The target is a leucine-rich repeat domain-containing protein from Enterococcus, and the sequence used here may be just one domain of it.

Target sequence: MNTELENILTSEIDPLVSTFITRVVEPENQTAIQIKDRNLERCLKEHFGLSENEPITDKHMESLIVLDVSNQEIADLSGMEHAKNIENFRFNNNRVSDLSPLGELPNIKIIGADSNQISSLETLKDCPFT

The site lies at the C-terminal end of this sequence. The binder is a 69-residue minibinder.

Starting binder sequence: QTQTISLRKRKSDDDDDDDDDNYLDYLFYWIRDKNGKIISYKLEIYSANYELLEVIESDDFDKLDKIIQ

A model of the two together, with the target as the first chain:
């Protein structure tokens, strides 16, 4: 005896089948992250080829090795702590004063921070670069 | 295993001048041993004409950070 569910699944135009399929297929293991600065967010979405409504994820940020967001009127680097593999990061000619988002990044080799509002490197004193 | 940060800052309290030469470039380095332990820091200070003005090495981070400030 066939079930009522089997009859539903064989019907021609059925949005419920699409719903069941998406529920079975889990997305890849990734987490949306927040980028506070709108200019930084825009630059990152352009870099990743994302639309305004698509979230930046930890997998996107982990893919960054070299990034240059110079001349973008960025004031807040919050969210860059997720760029765990970044080696070269340039943000010359912005309005950044707080480098603490960079203080735990293990692979940094070069930071280009010319013409910002940075008065102290204290947050990078014990940087865990390897 | 040397890492560096580059900073450019205006030199002086003199605010009369929009001269592009009124800045210094600071290159700050973390100096590490083979095991990745920080053993000292280095600060290089350059003129706008890329002339090396000062090189300071110290195990005292706060000393170098005050110079940047």
């Amino acid at each position: 005896m066939n079930t009522e569910l089997e009859n539903i699944l064989t019907s021609e135009i059925d949005p419920l089948v699409s719903t069941f399929i998406t529920r079975v297929v889990e997305p890849e293991n990734q987490t949306a992250i927040q980028i506070k600065d709108r200019n930084l967010e825009r630059c990152l979405k352009e870099h990743f080829g994302l639309s305004e409504n698509e979230p930046i994820t930890d997998k996107h940020m982990e893919s960054l090795i070299v990034l240059d967001v110079s001349n973008q009127e960025i004031a807040d680097l919050s969210g860059m702590e997720h760029a765990k593999n970044i080696e070269n990061f340039r943000f010359n000619n912005n309005r950044v004063s707080d480098l603490s988002p960079l203080g735990e990044l293990p692979n940094i080799k070069i930071i280009g921070a010319d013409s910002n509002q940075i008065s102290s490197l204290e947050t990078l004193k014990d940087c865990p670069f390897t | 295993q040397t890492q560096t940060i580059s900073l450019r800052k205006r030199k002086s309290d003199d605010d009369d001048d929009d001269d592009d030469d009124n800045y210094l470039d600071y290159l700050f380095y973390w100096i590490r041993d083979k095991n990745g332990k920080i053993i000292s820091y280095k600060l290089e200070i350059y003129s706008a004409n890329y002339e090396l003005l000062e090189v300071i090495e110290s195990d005292d981070f706060d000393k170098l950070d005050k110079i940047i400030q």

The target presents a short strand, Ile110 to Gly112, then a loop running through Asp114 and Leu121, a helical stretch containing Glu122, Leu124 and Lys125, and a tail that includes Phe129. The binder meets it with strands and a helix. Each round makes one or two replacements in the current lead, the best design so far. All structures and outcomes are computed by structure prediction, and none is measured in an assay.

## Round 1

Here's what Gln3Asn and Leu7Glu do to this binder: they sharply lower its predicted affinity. Both sit in its first strand, where Gln3 rests on target Phe129 and Leu7 nestles among target Ala113, Ile118 and Leu121. The variant has no reliable bound arrangement. A charge in that greasy patch is a plausible cause, though this round cannot separate it from the shortening at position 3.

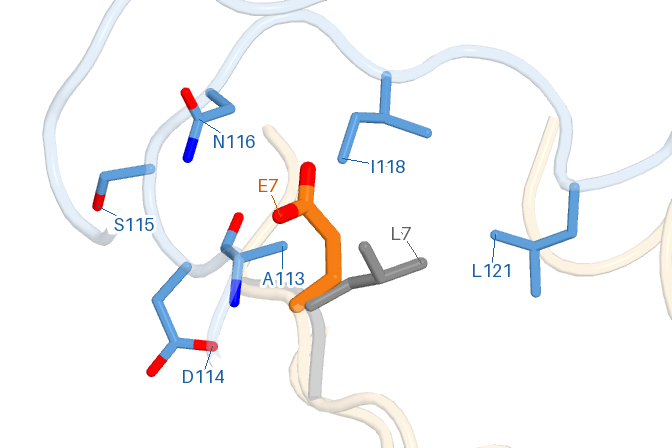
Leu7Glu near target Ala113, Asp114, Ile118 and Leu121, with the old side chain gray, the new one orange and target residues blue. Dashes in these pictures mark polar contacts in a single prediction; the text counts only contacts that most of the models share.

## Round 2

With Arg8Leu and Phe61Ala, the binder appears in the model to bind much less tightly. Arg8, in the binder's first strand, lies against target Asp114 and makes backbone hydrogen bonds to it and to Ser115. Phe61, in the binder's helix, covers target Leu121, Glu122 and Lys125. Losing a positive charge beside an aspartate and losing a large ring could each hurt, but the variant's placement is too uncertain to tell.

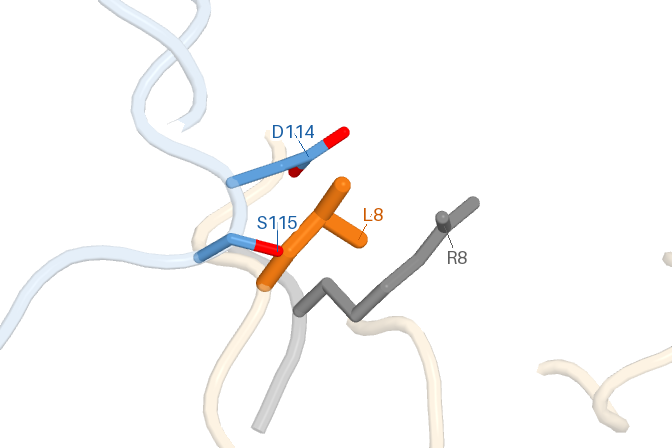
Arg8Leu beside target Asp114 and Ser115, with the variant overlaid on the earlier design's pose.

## Round 3

Following Thr4Pro, predicted binding is greatly reduced. The backbone of binder Thr4 hydrogen-bonds to that of target Lys109 and Ile111, pairing the first strand with the target's strand. Proline holds no steady contact, and its neighbors suffer too: binder Gln3 leaves target Phe129, Ile5 leaves Ala113, and Ser6 loses its backbone bond to Ile111. Proline has no amide hydrogen and fits strands poorly, which probably unzips the pairing.

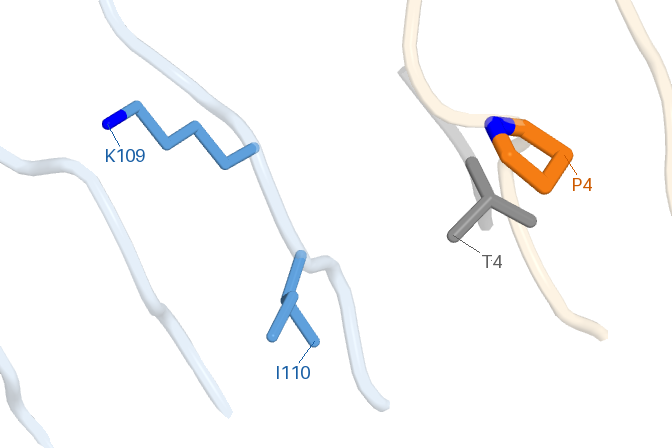
Thr4Pro next to target Lys109 and Ile110.

## Round 4

Carrying Phe28Tyr and Ile38Leu, the binder is predicted to be severely impaired relative to the current lead. In its second strand, Tyr28 still touches target Leu121, as Phe28 does. Loop residue Ile38 leans on target Asp126, whereas Leu38 only grazes Lys125.

Other contacts shift. Binder Ile5 trades target Ala113 and Leu121 for Leu124, and Phe61 loses Glu122, while binder Tyr41 gains a hydrogen bond to the backbone of target Lys125 and Ile68 reaches Ser119. This suggests a close fit that even conservative replacements can disturb, though neither is tested alone.

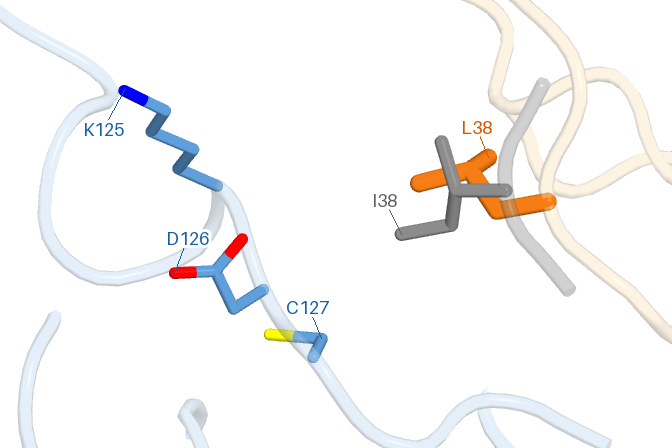
Ile38Leu near target Lys125, Asp126 and Cys127.

## Round 5

Here's what Leu7Glu does on its own: it lowers predicted affinity drastically. The snug fit of binder Leu7 against target Ala113, Ile118 and Leu121 gives way to a complex that cannot be placed with confidence. Burying a carboxylate among nonpolar side chains is costly, and leucine's shape is lost as well. This replacement is enough to account for round 1, leaving the effect of Gln3Asn unknown.

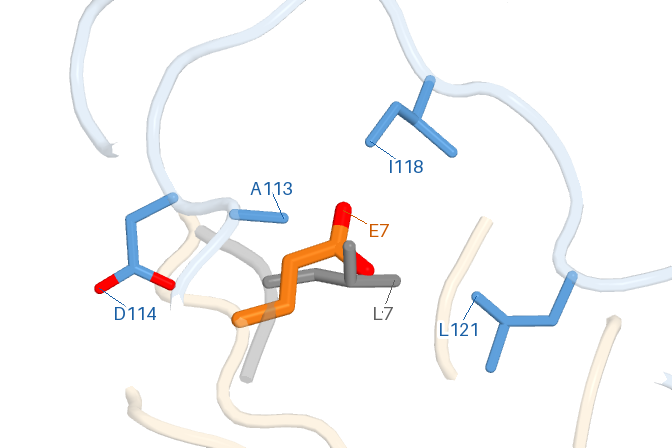
Leu7Glu among target Ala113, Asp114, Ile118 and Leu121.

## Round 6

With Phe61Trp, the binder is predicted to hold the target far less tightly. The larger ring keeps the contacts with target Leu121, Glu122 and Lys125, reaches Leu124 and adds a hydrogen bond to Glu122. However, binder Trp30 in the second strand loses its hydrogen bond to the backbone of target Lys125 and its contact with Phe129. The extra bulk may disturb how Trp30 sits, so added contacts at one position need not improve the whole interface.

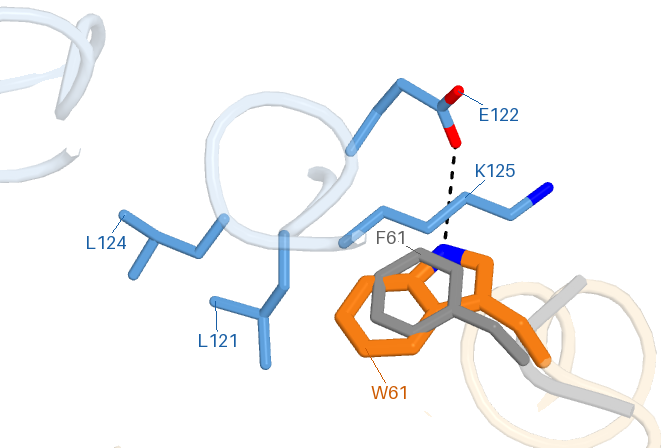
Phe61Trp against target Leu121, Glu122, Leu124 and Lys125.

## Round 7

Following Phe28Leu and Phe61Ile, modelled binding is heavily reduced. Both binder phenylalanines touch target Leu121, one from the second strand and one from the helix. With smaller aliphatic side chains in their place, no dependable complex emerges. Greasiness alone seems insufficient here, although the loss cannot be divided between the two.

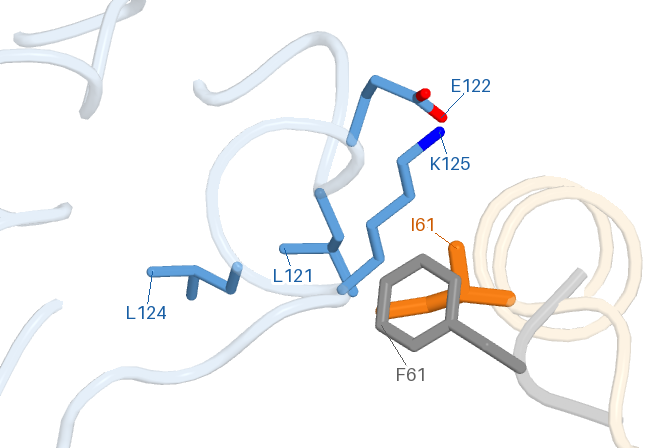
Phe61Ile near target Leu121, Glu122, Leu124 and Lys125.

## Round 8

Carrying Ser6Ala and Asp62Lys, the binder falls far below the current lead in predicted binding. Ser6, in its first strand, hydrogen-bonds to target Asp114 as well as pairing with the target's backbone. Ala6 keeps the pairing with Ile111 and Ala113 but loses its bonds to Asp114, and binder Arg8 loses its backbone bond to Ser115.

In the binder's helix, Lys62 removes the like-charge pairing of Asp62 with target Glu122 but finds no lasting partner. The missing serine hydroxyl may loosen the end of the strand, though the lysine could also contribute.

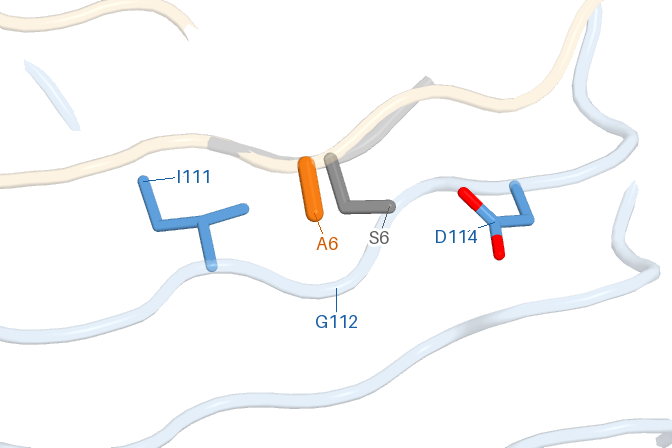
Ser6Ala beside target Ile111, Gly112 and Asp114.

## Round 9

Here's what Leu7Val and Phe61Ile do together: they cut predicted affinity steeply. Binder Leu7 and Phe61 both touch target Leu121, and the variant has no trustworthy docked position. Valine may be too short to reach across target Ala113 and Ile118, and isoleucine lacks the broad face of a ring. Either could be responsible.

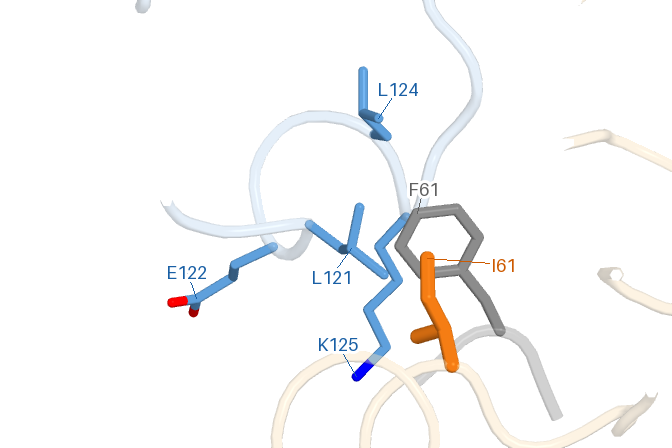
Phe61Ile with target Leu121, Glu122, Leu124 and Lys125.

## Round 10

With Asp65Asn, the binder appears in the model to bind more tightly. Asp65, in its helix, rests on target Ser120 and hydrogen-bonds to it and to the backbone of Leu121, but also sits near the negative Glu122. Asparagine keeps the useful contacts without the charge, and binder Tyr41 gains a hydrogen bond to the backbone of target Lys125. Relief of repulsion with little change in shape is the likely explanation. This design becomes the current lead.

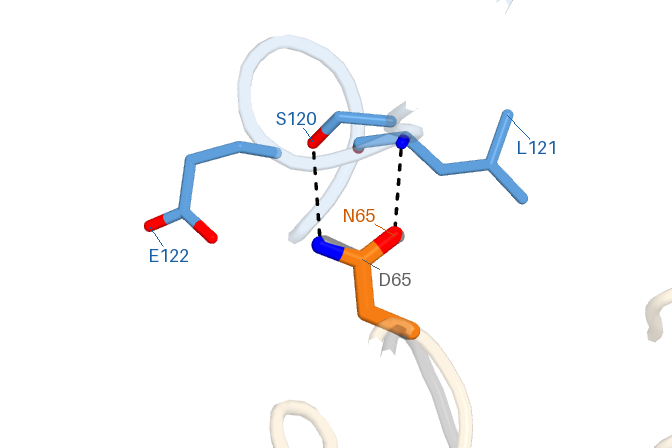
Asp65Asn next to target Ser120, Leu121 and Glu122.

## Round 11

Following Ser47Thr, predicted binding is essentially unaltered. Position 47 lies in a binder loop, and neither side chain makes steady contact with the target, so the added methyl group probably has little to affect. The replacement is not carried forward.

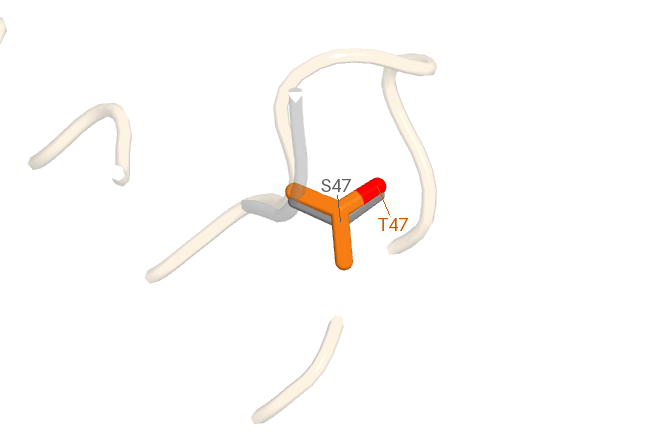
Ser47Thr, with no target residue close enough to be drawn.

## Round 12

Carrying Ser12Lys and Asp25Asn, the binder is improved in predicted binding over the current lead. Binder loop position 12 has no steady target contact before or after. Asp25, in the binder's second strand, sits near the like-charged target Asp114, while Asn25 is neutral and has no regular partner.

Removing that repulsion may help, and both replacements make a very acidic binder less negative opposite an acidic target. Neither is isolated, so the gain belongs to the pair. Both join Asn65 in the current lead.

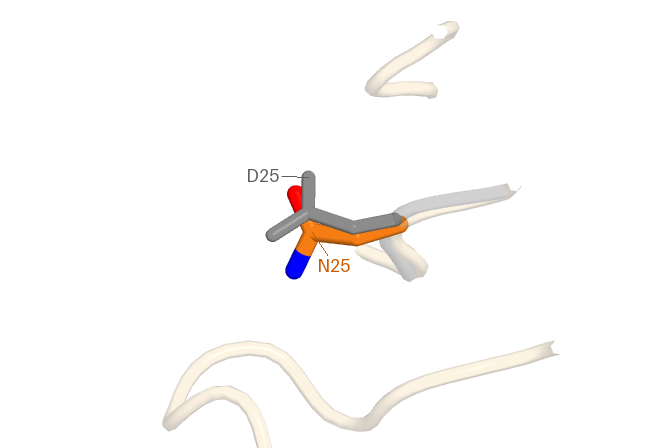
Asp25Asn, with no target residue near enough to appear.

## Round 13

Here's what Tyr41Gly and Phe61Leu do to the binder: they lower its expected affinity by a wide margin. Tyr41, in its third strand, hydrogen-bonds to the backbone of target Lys125, and Phe61 lies against that same residue, Leu121 and Glu122. The variant does not settle convincingly on the target. It gives up both rings, and glycine may also weaken the binder's sheet, but their separate effects are unknown.

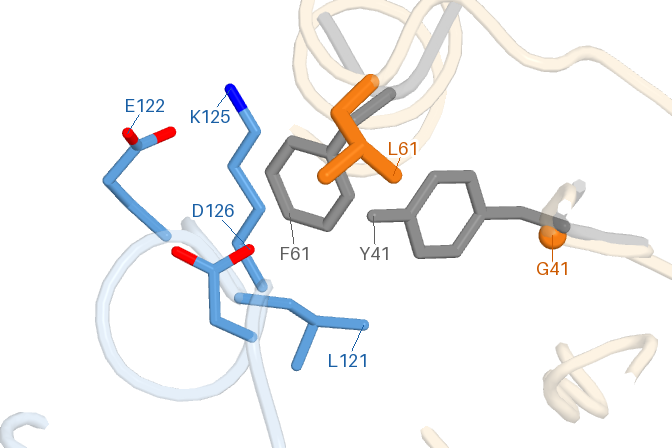
Phe61Leu and Tyr41Gly near target Leu121, Glu122, Lys125 and Asp126, with the variant overlaid on the earlier design's pose.

## Round 14

With Arg8Glu and Ile68Ala, the binder is modelled as binding much less tightly. Binder Arg8 lies on target Asp114, and Ile68 in the helix touches target Leu121. Afterward, no well-defined complex is predicted. Glutamate would put a negative charge beside an aspartate, and alanine would leave Leu121 less covered. Both are plausible costs.

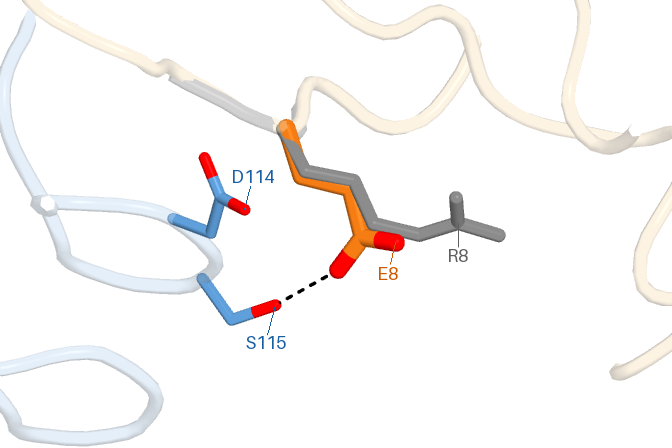
Arg8Glu beside target Asp114 and Ser115.

## Round 15

Following Phe28Lys and Trp30Leu, computed binding is strongly reduced. Both are in the binder's second strand. Phe28 touches target Leu121, while Trp30 rests on Leu124 and Cys127 and hydrogen-bonds to the backbone of Leu124 and Lys125. The variant's position is unresolved. Lysine brings charge to a nonpolar surface and leucine has no side-chain hydrogen-bond donor, so either could undermine the interface.

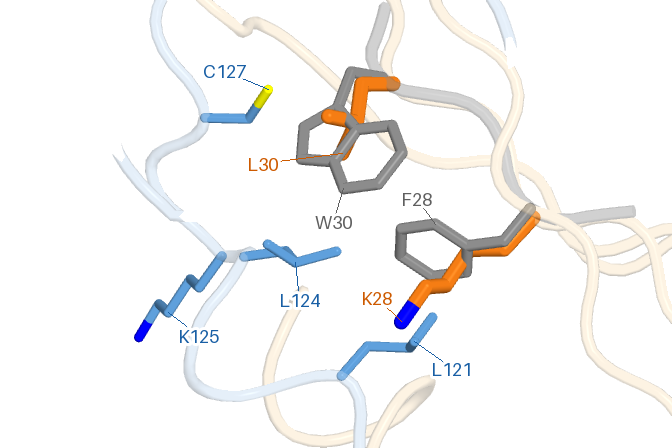
Trp30Leu and Phe28Lys near target Leu121, Leu124, Lys125 and Cys127, with the variant overlaid on the earlier design's pose.

## Round 16

Carrying Thr4Asn, the binder is about unchanged from the current lead in predicted binding. Asn4 makes the same backbone hydrogen bonds to target Lys109 and Ile111 as Thr4. Alongside the proline result, this suggests that the backbone matters more than the side chain here. The replacement is not carried forward.

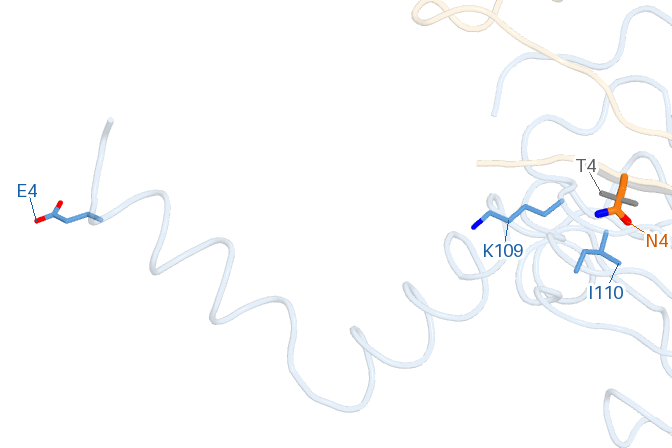
Thr4Asn near the target's Glu4, Lys109 and Ile110.

## The resulting design

The best design overall comes from round 12 and carries Ser12Lys, Asp25Asn and Asp65Asn. It is predicted to bind far better than the starting design, and its interface is modelled with confidence.

Final binder sequence: QTQTISLRKRKKDDDDDDDDDNYLNYLFYWIRDKNGKIISYKLEIYSANYELLEVIESDDFDKLNKIIQ

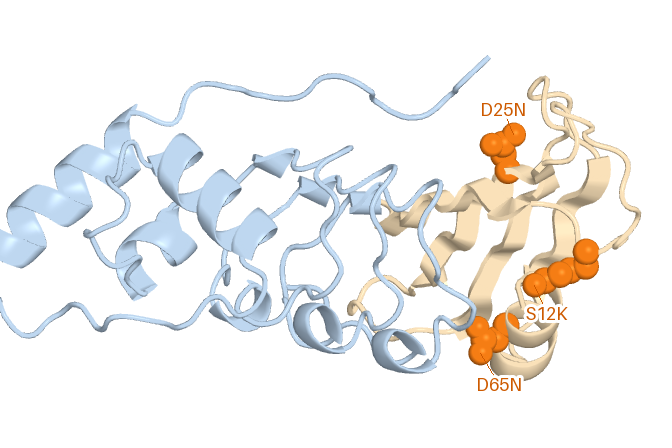
The whole final complex, with the target pale blue, the binder pale orange and side chains that differ from the start as orange spheres.

## What this target wants

The predictions favor a binder whose first strand pairs with the target's backbone from Lys109 to Ser115. Binder position 4 accepts threonine or asparagine but not proline. Ser6 and Arg8 suit target Asp114, although they are only ever replaced alongside other residues.

They also favor close nonpolar packing around target Leu121, supplied by binder Ile5, Leu7, Phe28, Phe61 and Ile68. The clearest evidence is against glutamate at position 7 and tryptophan at 61, and every pair that includes a smaller residue at 61 also fares badly. Binder Trp30 and Tyr41 offer rings with hydrogen-bond donors to the target's backbone around Lys125, and paired replacements suggest keeping them.

At the rim, the predictions favor less negative charge facing target Glu122 and Asp114: asparagine at binder position 65 and, together with Lys12, at 25. Charge reversal is no guarantee, since Lys62 does not rescue the variant carrying Ala6. The things to avoid are a broken strand pairing, buried charge and changes of size in the packed center.